Student: The target is a bacterial diguanylate cyclase: MAMFDPMTRTLSADCFKFLLESEGKRAMRYACFFSILTVEMDQVKGDELLPPLAVLIQQSIRHTDLVGRIDHQRFSVILHHAEAKNTYSVGERIRNRVKNHNFVVKKSRGRRTVSVGGACFPTHTTDSQDLLFTANQMLERAKSTGGNRVYLPEIE

The starting minibinder is: MADRGLSPEQALAKIERLFQRRLDEYDEFMRRNRGNPAARREAQREADYFLRESEYWIEEFERSQ

This is the structural model for those sequences.
């Protein structure tokens, strides 16, 4: 299994999930926050926009934060020391950067948007598997409500 | 277009720094918890697992070069 996705040079799904598990254990040991964002382009099925999308995501996060390609169409991001408000802010920064970018790739030109789902440890869940699952659920909600938006679970 | 993100070398260096930070944190935890054998045993198991996995990923990267 490769450490990095060869198309986008982001972490492979398997390596990302290993590091997510590691971050979850670390956060429990030190009682600190971390979070996940999951990002997918709206109304796009191919993979030709994935490399420029990865660059835009990288430009929106700290050097120490991590990006992986977890699915054919999805990137996830580990944000160290991020609680819900900061996580939402980063998600919005990604969304805005993508919205304002004019894509120029072979068969795909013009503006695009993303949907973003997120979840925070320990606010929304204390299990790394549940964290990614929860972020994916929020992503599906963002997509189903029209796209071009960021969702995190409501704190009740 | 030059929108591929980090070079392979930059991506590896970033991950190697993360791996080293985590190993250093395990070492520090062990030093701080000399009086708590249960916590040390659990942390040691986690550190051993993390070391093996990090070595696997580095070797995998080297094989793919």

Tutor: All structures and outcomes here are computed predictions of the interface, not measurements.

Student: What does E25Q+Y56T+E60R do?

Tutor: Predicted affinity decreases sharply. Binder Glu25 packs against target Arg26 and forms a salt bridge with it, whereas neutral Gln25 keeps only a backbone hydrogen bond to target Tyr30. Binder Tyr56 and Glu60 merely graze the target, so the lost charge pair is the likeliest cause.

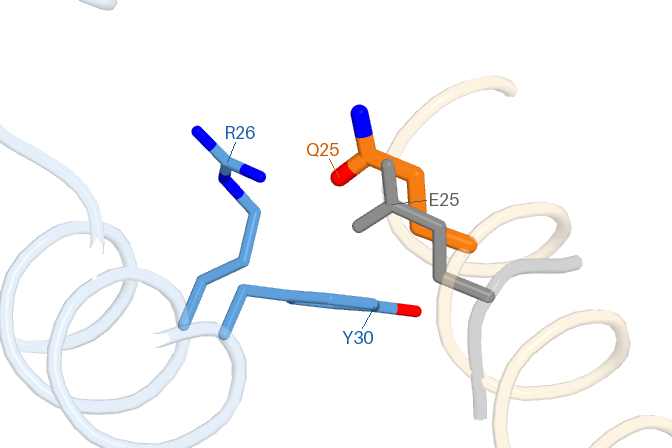
E25Q near target Arg26 and Tyr30, with the old side chain gray, the new one orange and target residues blue. Dashes in these pictures mark polar contacts in a single prediction; the text follows the consensus of the predictions, so the two can differ.

Student: And K14R+F29I+F50Q?

Tutor: It comes out far behind in the prediction, with no reliable pose. Originally, binder Lys14 hydrogen-bonds to the backbone of target His63 and Asp65, Phe29 lies against target Arg29, and Phe50 covers target Phe18 and Ser22. Removing both rings may cost too much packing.

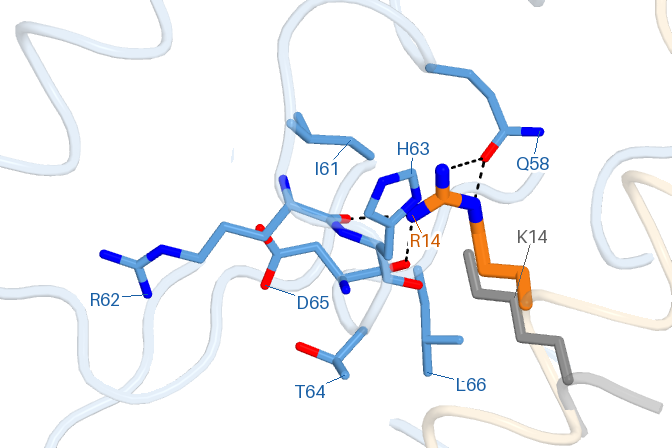
K14R beside target His63, Thr64 and Asp65.

Student: How about A11E+W57D+E60I?

Tutor: Predicted affinity decreases greatly, and the binder's placement becomes uncertain. Its Trp57 normally nestles among target Met1, Ala2, Met3, Asp14, Cys15 and Phe18. Aspartate probably suits this mostly greasy pocket poorly, especially beside another acid.

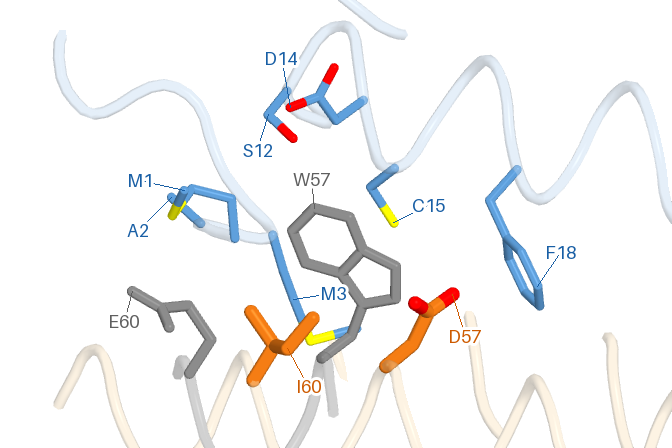
W57D+E60I near target Met1, Asp14 and Phe18.

Student: What happens with D3L+R22I+W57F?

Tutor: Predicted affinity increases, making this the best design so far. Binder Phe57 keeps most of the tryptophan's contacts. Ile22 gives up a salt bridge to target Glu23 but still touches target Arg26, now without a like charge. Leu3 trades target Val55 for Phe4, Arg9 and Thr10. Meanwhile, binder Met1 takes over from Lys14 in hydrogen-bonding to the backbone of target His63 and Asp65, and rests on target Leu66. All three mutations carry forward, and none can be credited alone.

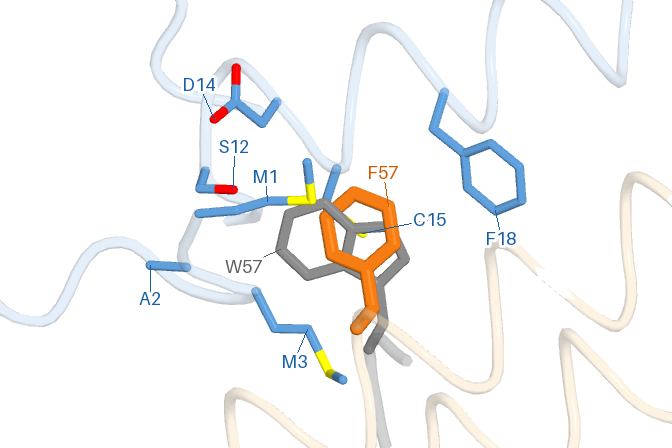
W57F among target Met3, Cys15 and Phe18.

Student: What about adding A43D+F57I+F61Y?

Tutor: That falls far behind in the prediction, without a dependable pose. Branched Ile57 may not fill the pocket as the binder's flat ring does, and Tyr61 adds a hydroxyl where Phe61 meets nonpolar target Met3 and Phe4.

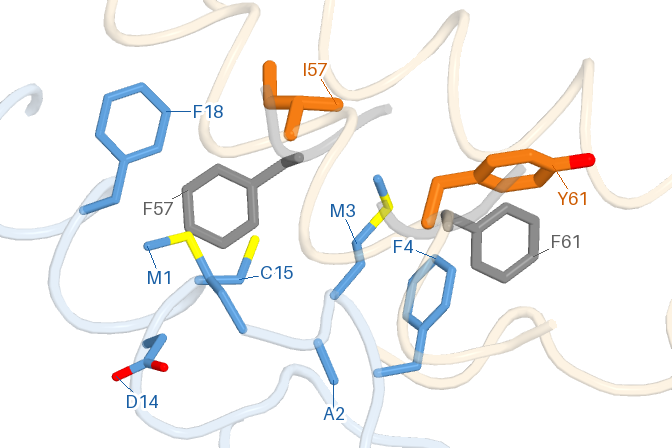
F57I+F61Y laid onto the earlier pose, near target Met3, Phe4 and Phe18.

Student: And A2E+L6Q+F19M?

Tutor: Predicted affinity decreases. Binder Phe19 presses against target Phe18 and Leu19, but flexible Met19 only brushes that Phe18. Gln6 loses Leu6's backbone hydrogen bond to target Arg9, Glu2 finds no steady partner, and binder Met1 loses its hold. Both the helix and the loop may contribute.

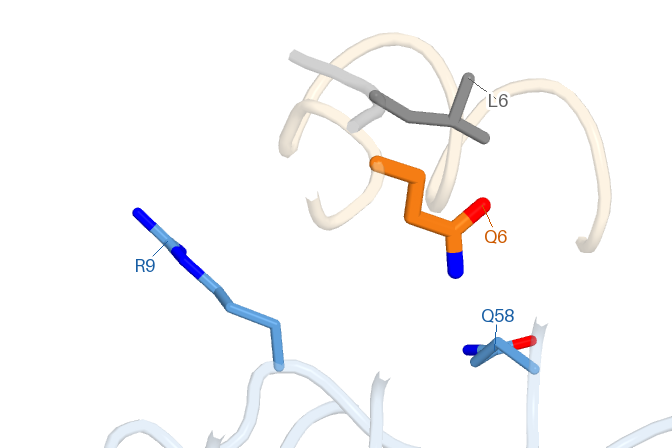
L6Q near target Arg9 and Gln58, with the old binder laid onto the new pose.

Student: How does R4T+A11I+L12F fare?

Tutor: It comes out ahead in the prediction and becomes the best design so far. Binder Thr4 touches target Ala54 as well as Val55. Ile11 keeps alanine's contact with target Phe4 and also reaches Arg9, while Phe12, like leucine before it, lies on target Met3. Fuller nonpolar packing plausibly helps, though the mutations' shares cannot be separated.

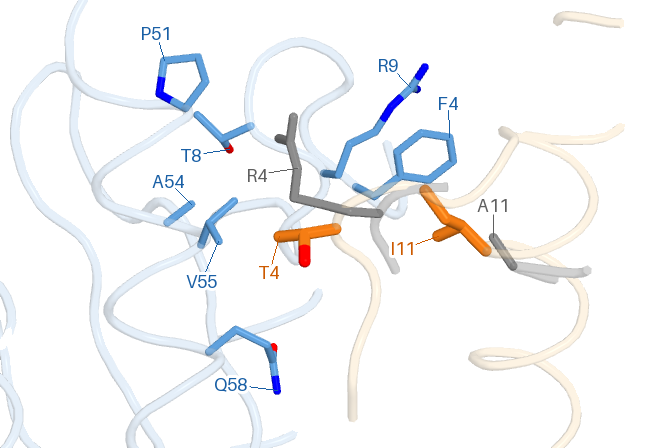
R4T+A11I near target Phe4, Arg9, Ala54 and Val55.

Student: From there, what does R32A+A47K+E53G do?

Tutor: Predicted affinity is about level, so these mutations are not kept. Binder positions 32 and 47 have no lasting target contact before or after. Gly53 largely gives up Glu53's packing against target Phe18, suggesting that this contact matters little.

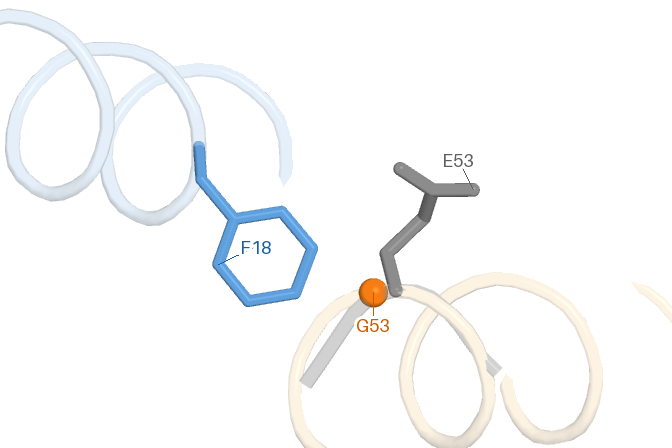
E53G beside target Phe18.

Student: And I15V+F19M+F61W?

Tutor: There is a large decrease in predicted affinity. Binder Ile15 spans target Met3, Phe4 and Leu11, but shorter Val15 reaches only Met3. Met19 barely meets the patch Phe19 covers, and Trp61 loses target Met3. The hydrophobic centre seems underpacked, and binder Met1 lets go too.

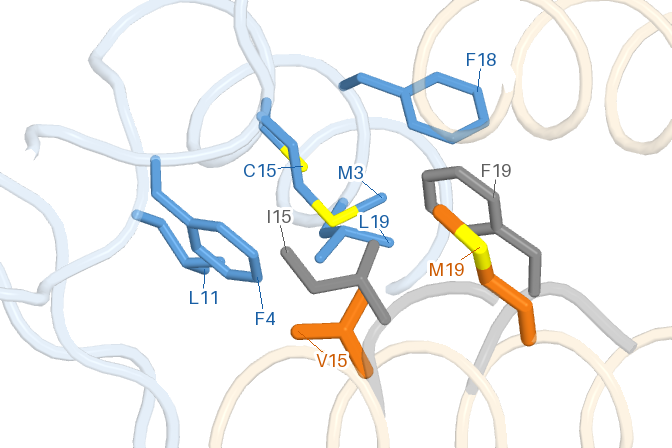
I15V+F19M facing target Met3, Leu11 and Phe18.

Student: What comes of L3D+F29M+F57R?

Tutor: The prediction puts it far behind, with no trustworthy pose. Binder Leu3 sits against target Thr10 and Leu11, and Phe57 occupies the greasy pocket. Burying charges at either site is probably costly.

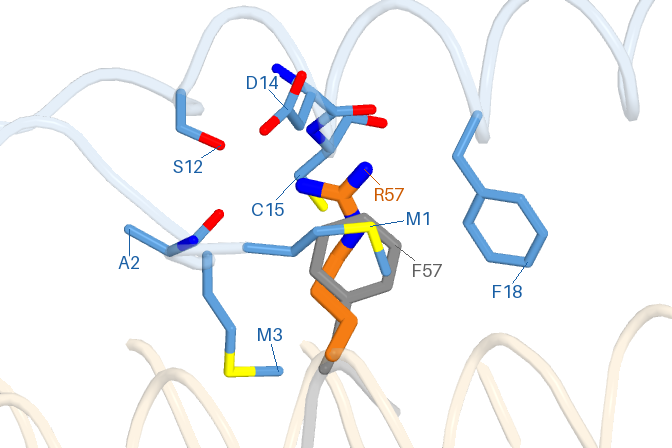
F57R laid onto the earlier pose, among target Met3, Asp14 and Phe18.

Student: What about M1L+F29K+F50D?

Tutor: Predicted affinity decreases steeply, and no clear binding mode emerges. Binder Lys29 would put a positive charge by target Arg29, and Asp50 would replace a ring against target Phe18 with an acid. Either could be responsible.

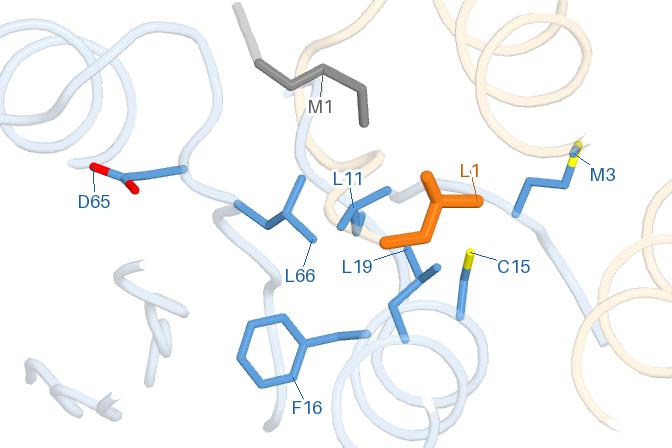
M1L laid onto the earlier pose, near target Leu11, Asp65 and Leu66.

Student: And I22L+E46R+F50Y?

Tutor: It lands far behind in the prediction, its pose unresolved. Binder Glu46 lies along target Lys25 and forms a salt bridge with target Arg29, so arginine would likely be repelled. Tyr50's hydroxyl may also crowd the site.

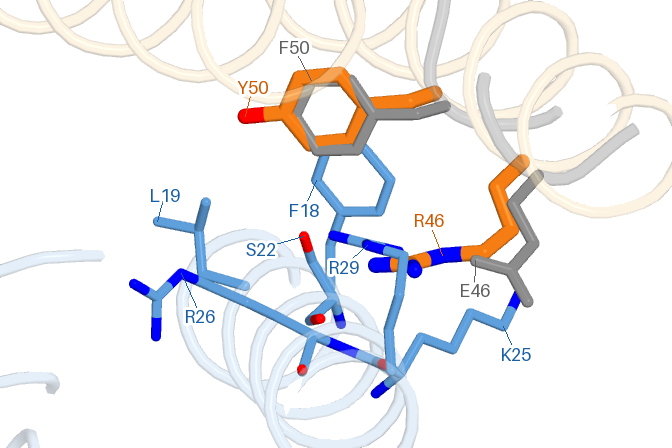
E46R+F50Y laid onto the earlier pose, near target Phe18, Lys25 and Arg29.

Student: How does the round with F29L+E60V+F61R go?

Tutor: Predicted affinity decreases. Binder Leu29 keeps target Arg29 but loses Tyr30, and Arg61 keeps target Met3 but loses Phe4. Each ring's removal thus costs an aromatic partner, which Val60's closer contact with target Met1 apparently cannot offset.

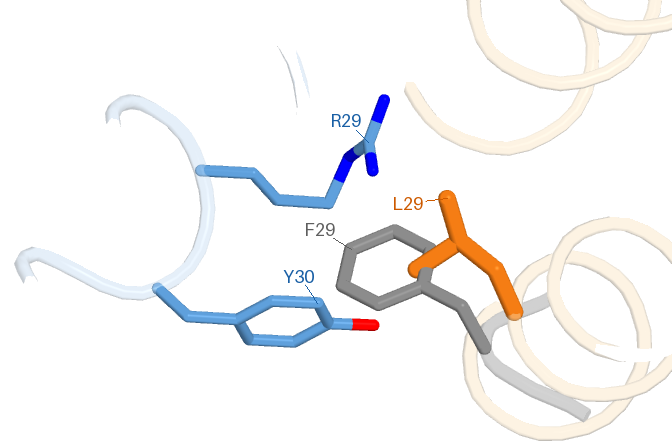
F29L beside target Arg29 and Tyr30.

Student: What does M1A+Y26L+E46A do?

Tutor: It comes out far behind in the prediction and cannot be placed reliably. Binder Tyr26 and Glu46 both engage target Arg29, through packing and charge respectively, while Met1 leans on target Leu11 and Leu66. Smaller side chains probably loosen both areas.

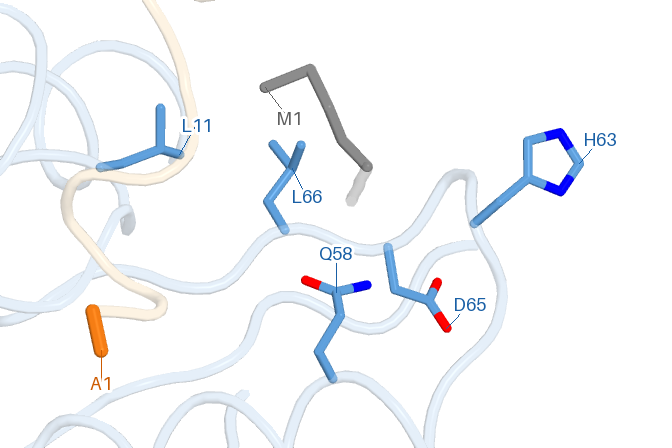
M1A laid onto the earlier pose, near target Leu11, His63 and Leu66.

Student: And L3K+L6Y+F61Y?

Tutor: This brings a decrease in predicted affinity. Binder Lys3 loses leucine's contacts with target Thr10 and Leu11, and Tyr61 loses target Met3. Tyr6 gains a backbone hydrogen bond to target Arg9, but binder Met1 loses its own backbone bonds. A nonpolar residue at position 3 may help seat the loop.

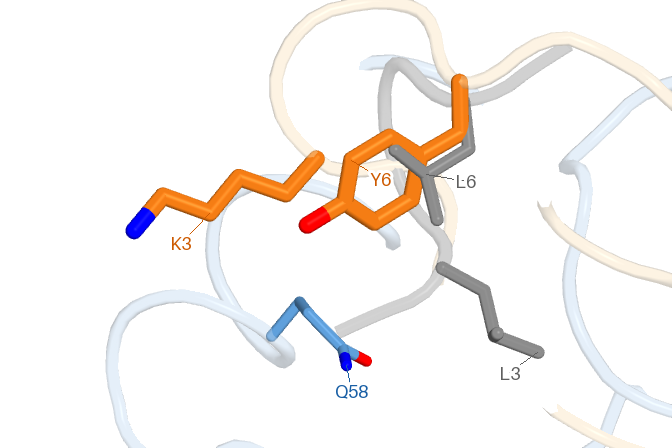
L3K+L6Y near target Gln58, with the old binder laid onto the new pose.

Student: How about I15H+E25F+F50L?

Tutor: Predicted affinity decreases markedly, leaving no convincing pose. Binder His15 would bring polarity to a hydrophobic patch, Phe25 cannot form the salt bridge to target Arg26, and Leu50 offers target Phe18 no ring. Any of these might explain it.

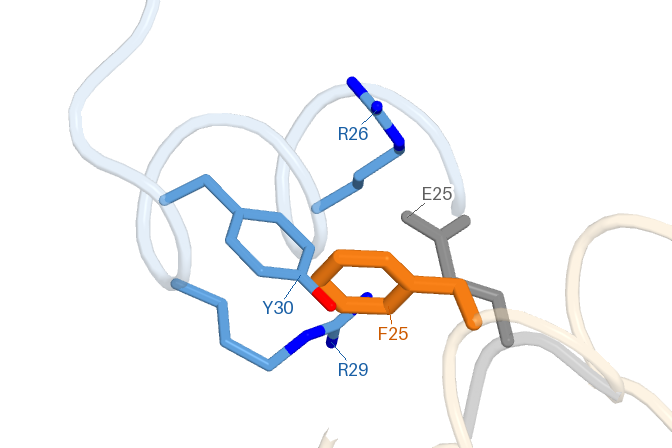
E25F laid onto the earlier pose, near target Arg26, Arg29 and Tyr30.

Student: What happens with T4L+F19Y+E60D?

Tutor: It ends up far behind in the prediction, and the pose shifts. Binder Phe19 contacts target Met3, Cys15, Phe18 and Leu19, whereas Tyr19 retains only Leu19, perhaps because its hydroxyl is hard to bury. Leu4 just skims target Val55, and binder Met1 loses its anchorage.

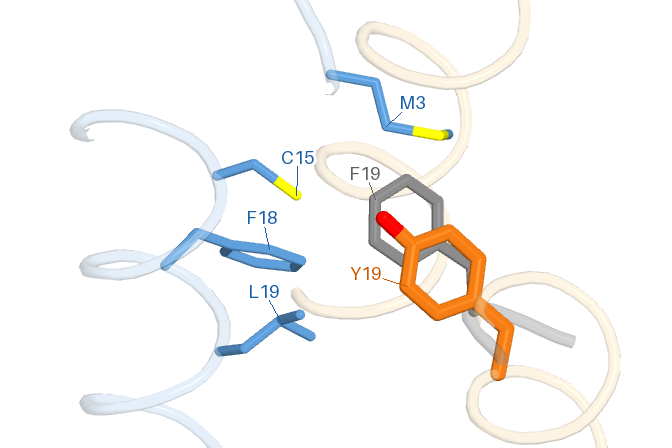
F19Y among target Met3, Cys15, Phe18 and Leu19.

Student: And E53W+Y56W+E60W?

Tutor: Predicted affinity decreases heavily, with no settled pose. Binder Glu53 borders target Phe18, while Tyr56 and Glu60 lie by target Met1. Three tryptophans might overcrowd the pocket's rim, but the contacts do not establish why.

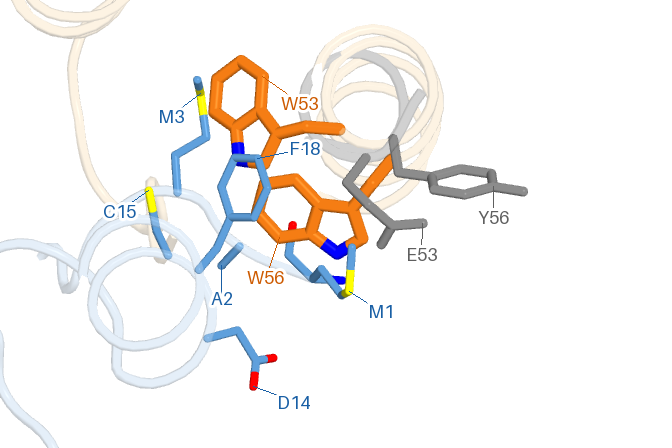
E53W+Y56W laid onto the earlier pose, near target Met1 and Phe18.

Student: Which design is best overall?

Tutor: The one combining D3L+R22I+W57F with R4T+A11I+L12F, which is far ahead of the start in the prediction: MALTGLSPEQIFAKIERLFQRILDEYDEFMRRNRGNPAARREAQREADYFLRESEYFIEEFERSQ

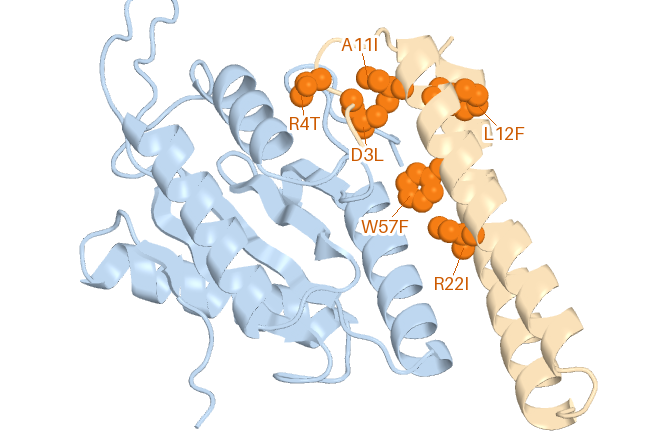
The final complex, with the target pale blue, the binder pale orange and side chains that differ from the start as orange spheres.

Student: What does this target want from a binder?

Tutor: Because the mutations come in groups, individual roles are inferred. The predictions favor a hydrophobic face over target Met3, Phe4, Leu11, Cys15, Phe18 and Leu19. The binder supplies it with isoleucines at 11 and 15, leucine at 18, and phenylalanines at 12, 19, 50, 57 and 61, though tryptophan also fits at 57.

Beside that face, they favor binder acids at 25 and 46 opposite target Arg26 and Arg29, with binder rings at 26 and 29 against that Arg29. In the binder's opening loop, they favor nonpolar Leu3, small Thr4, and Met1 paired backbone to backbone with target His63 and Asp65.

They disfavor charges, added hydroxyls or smaller side chains in the hydrophobic centre, positive charges facing the target's arginines, and several bulky additions at once around the pocket for binder Phe57.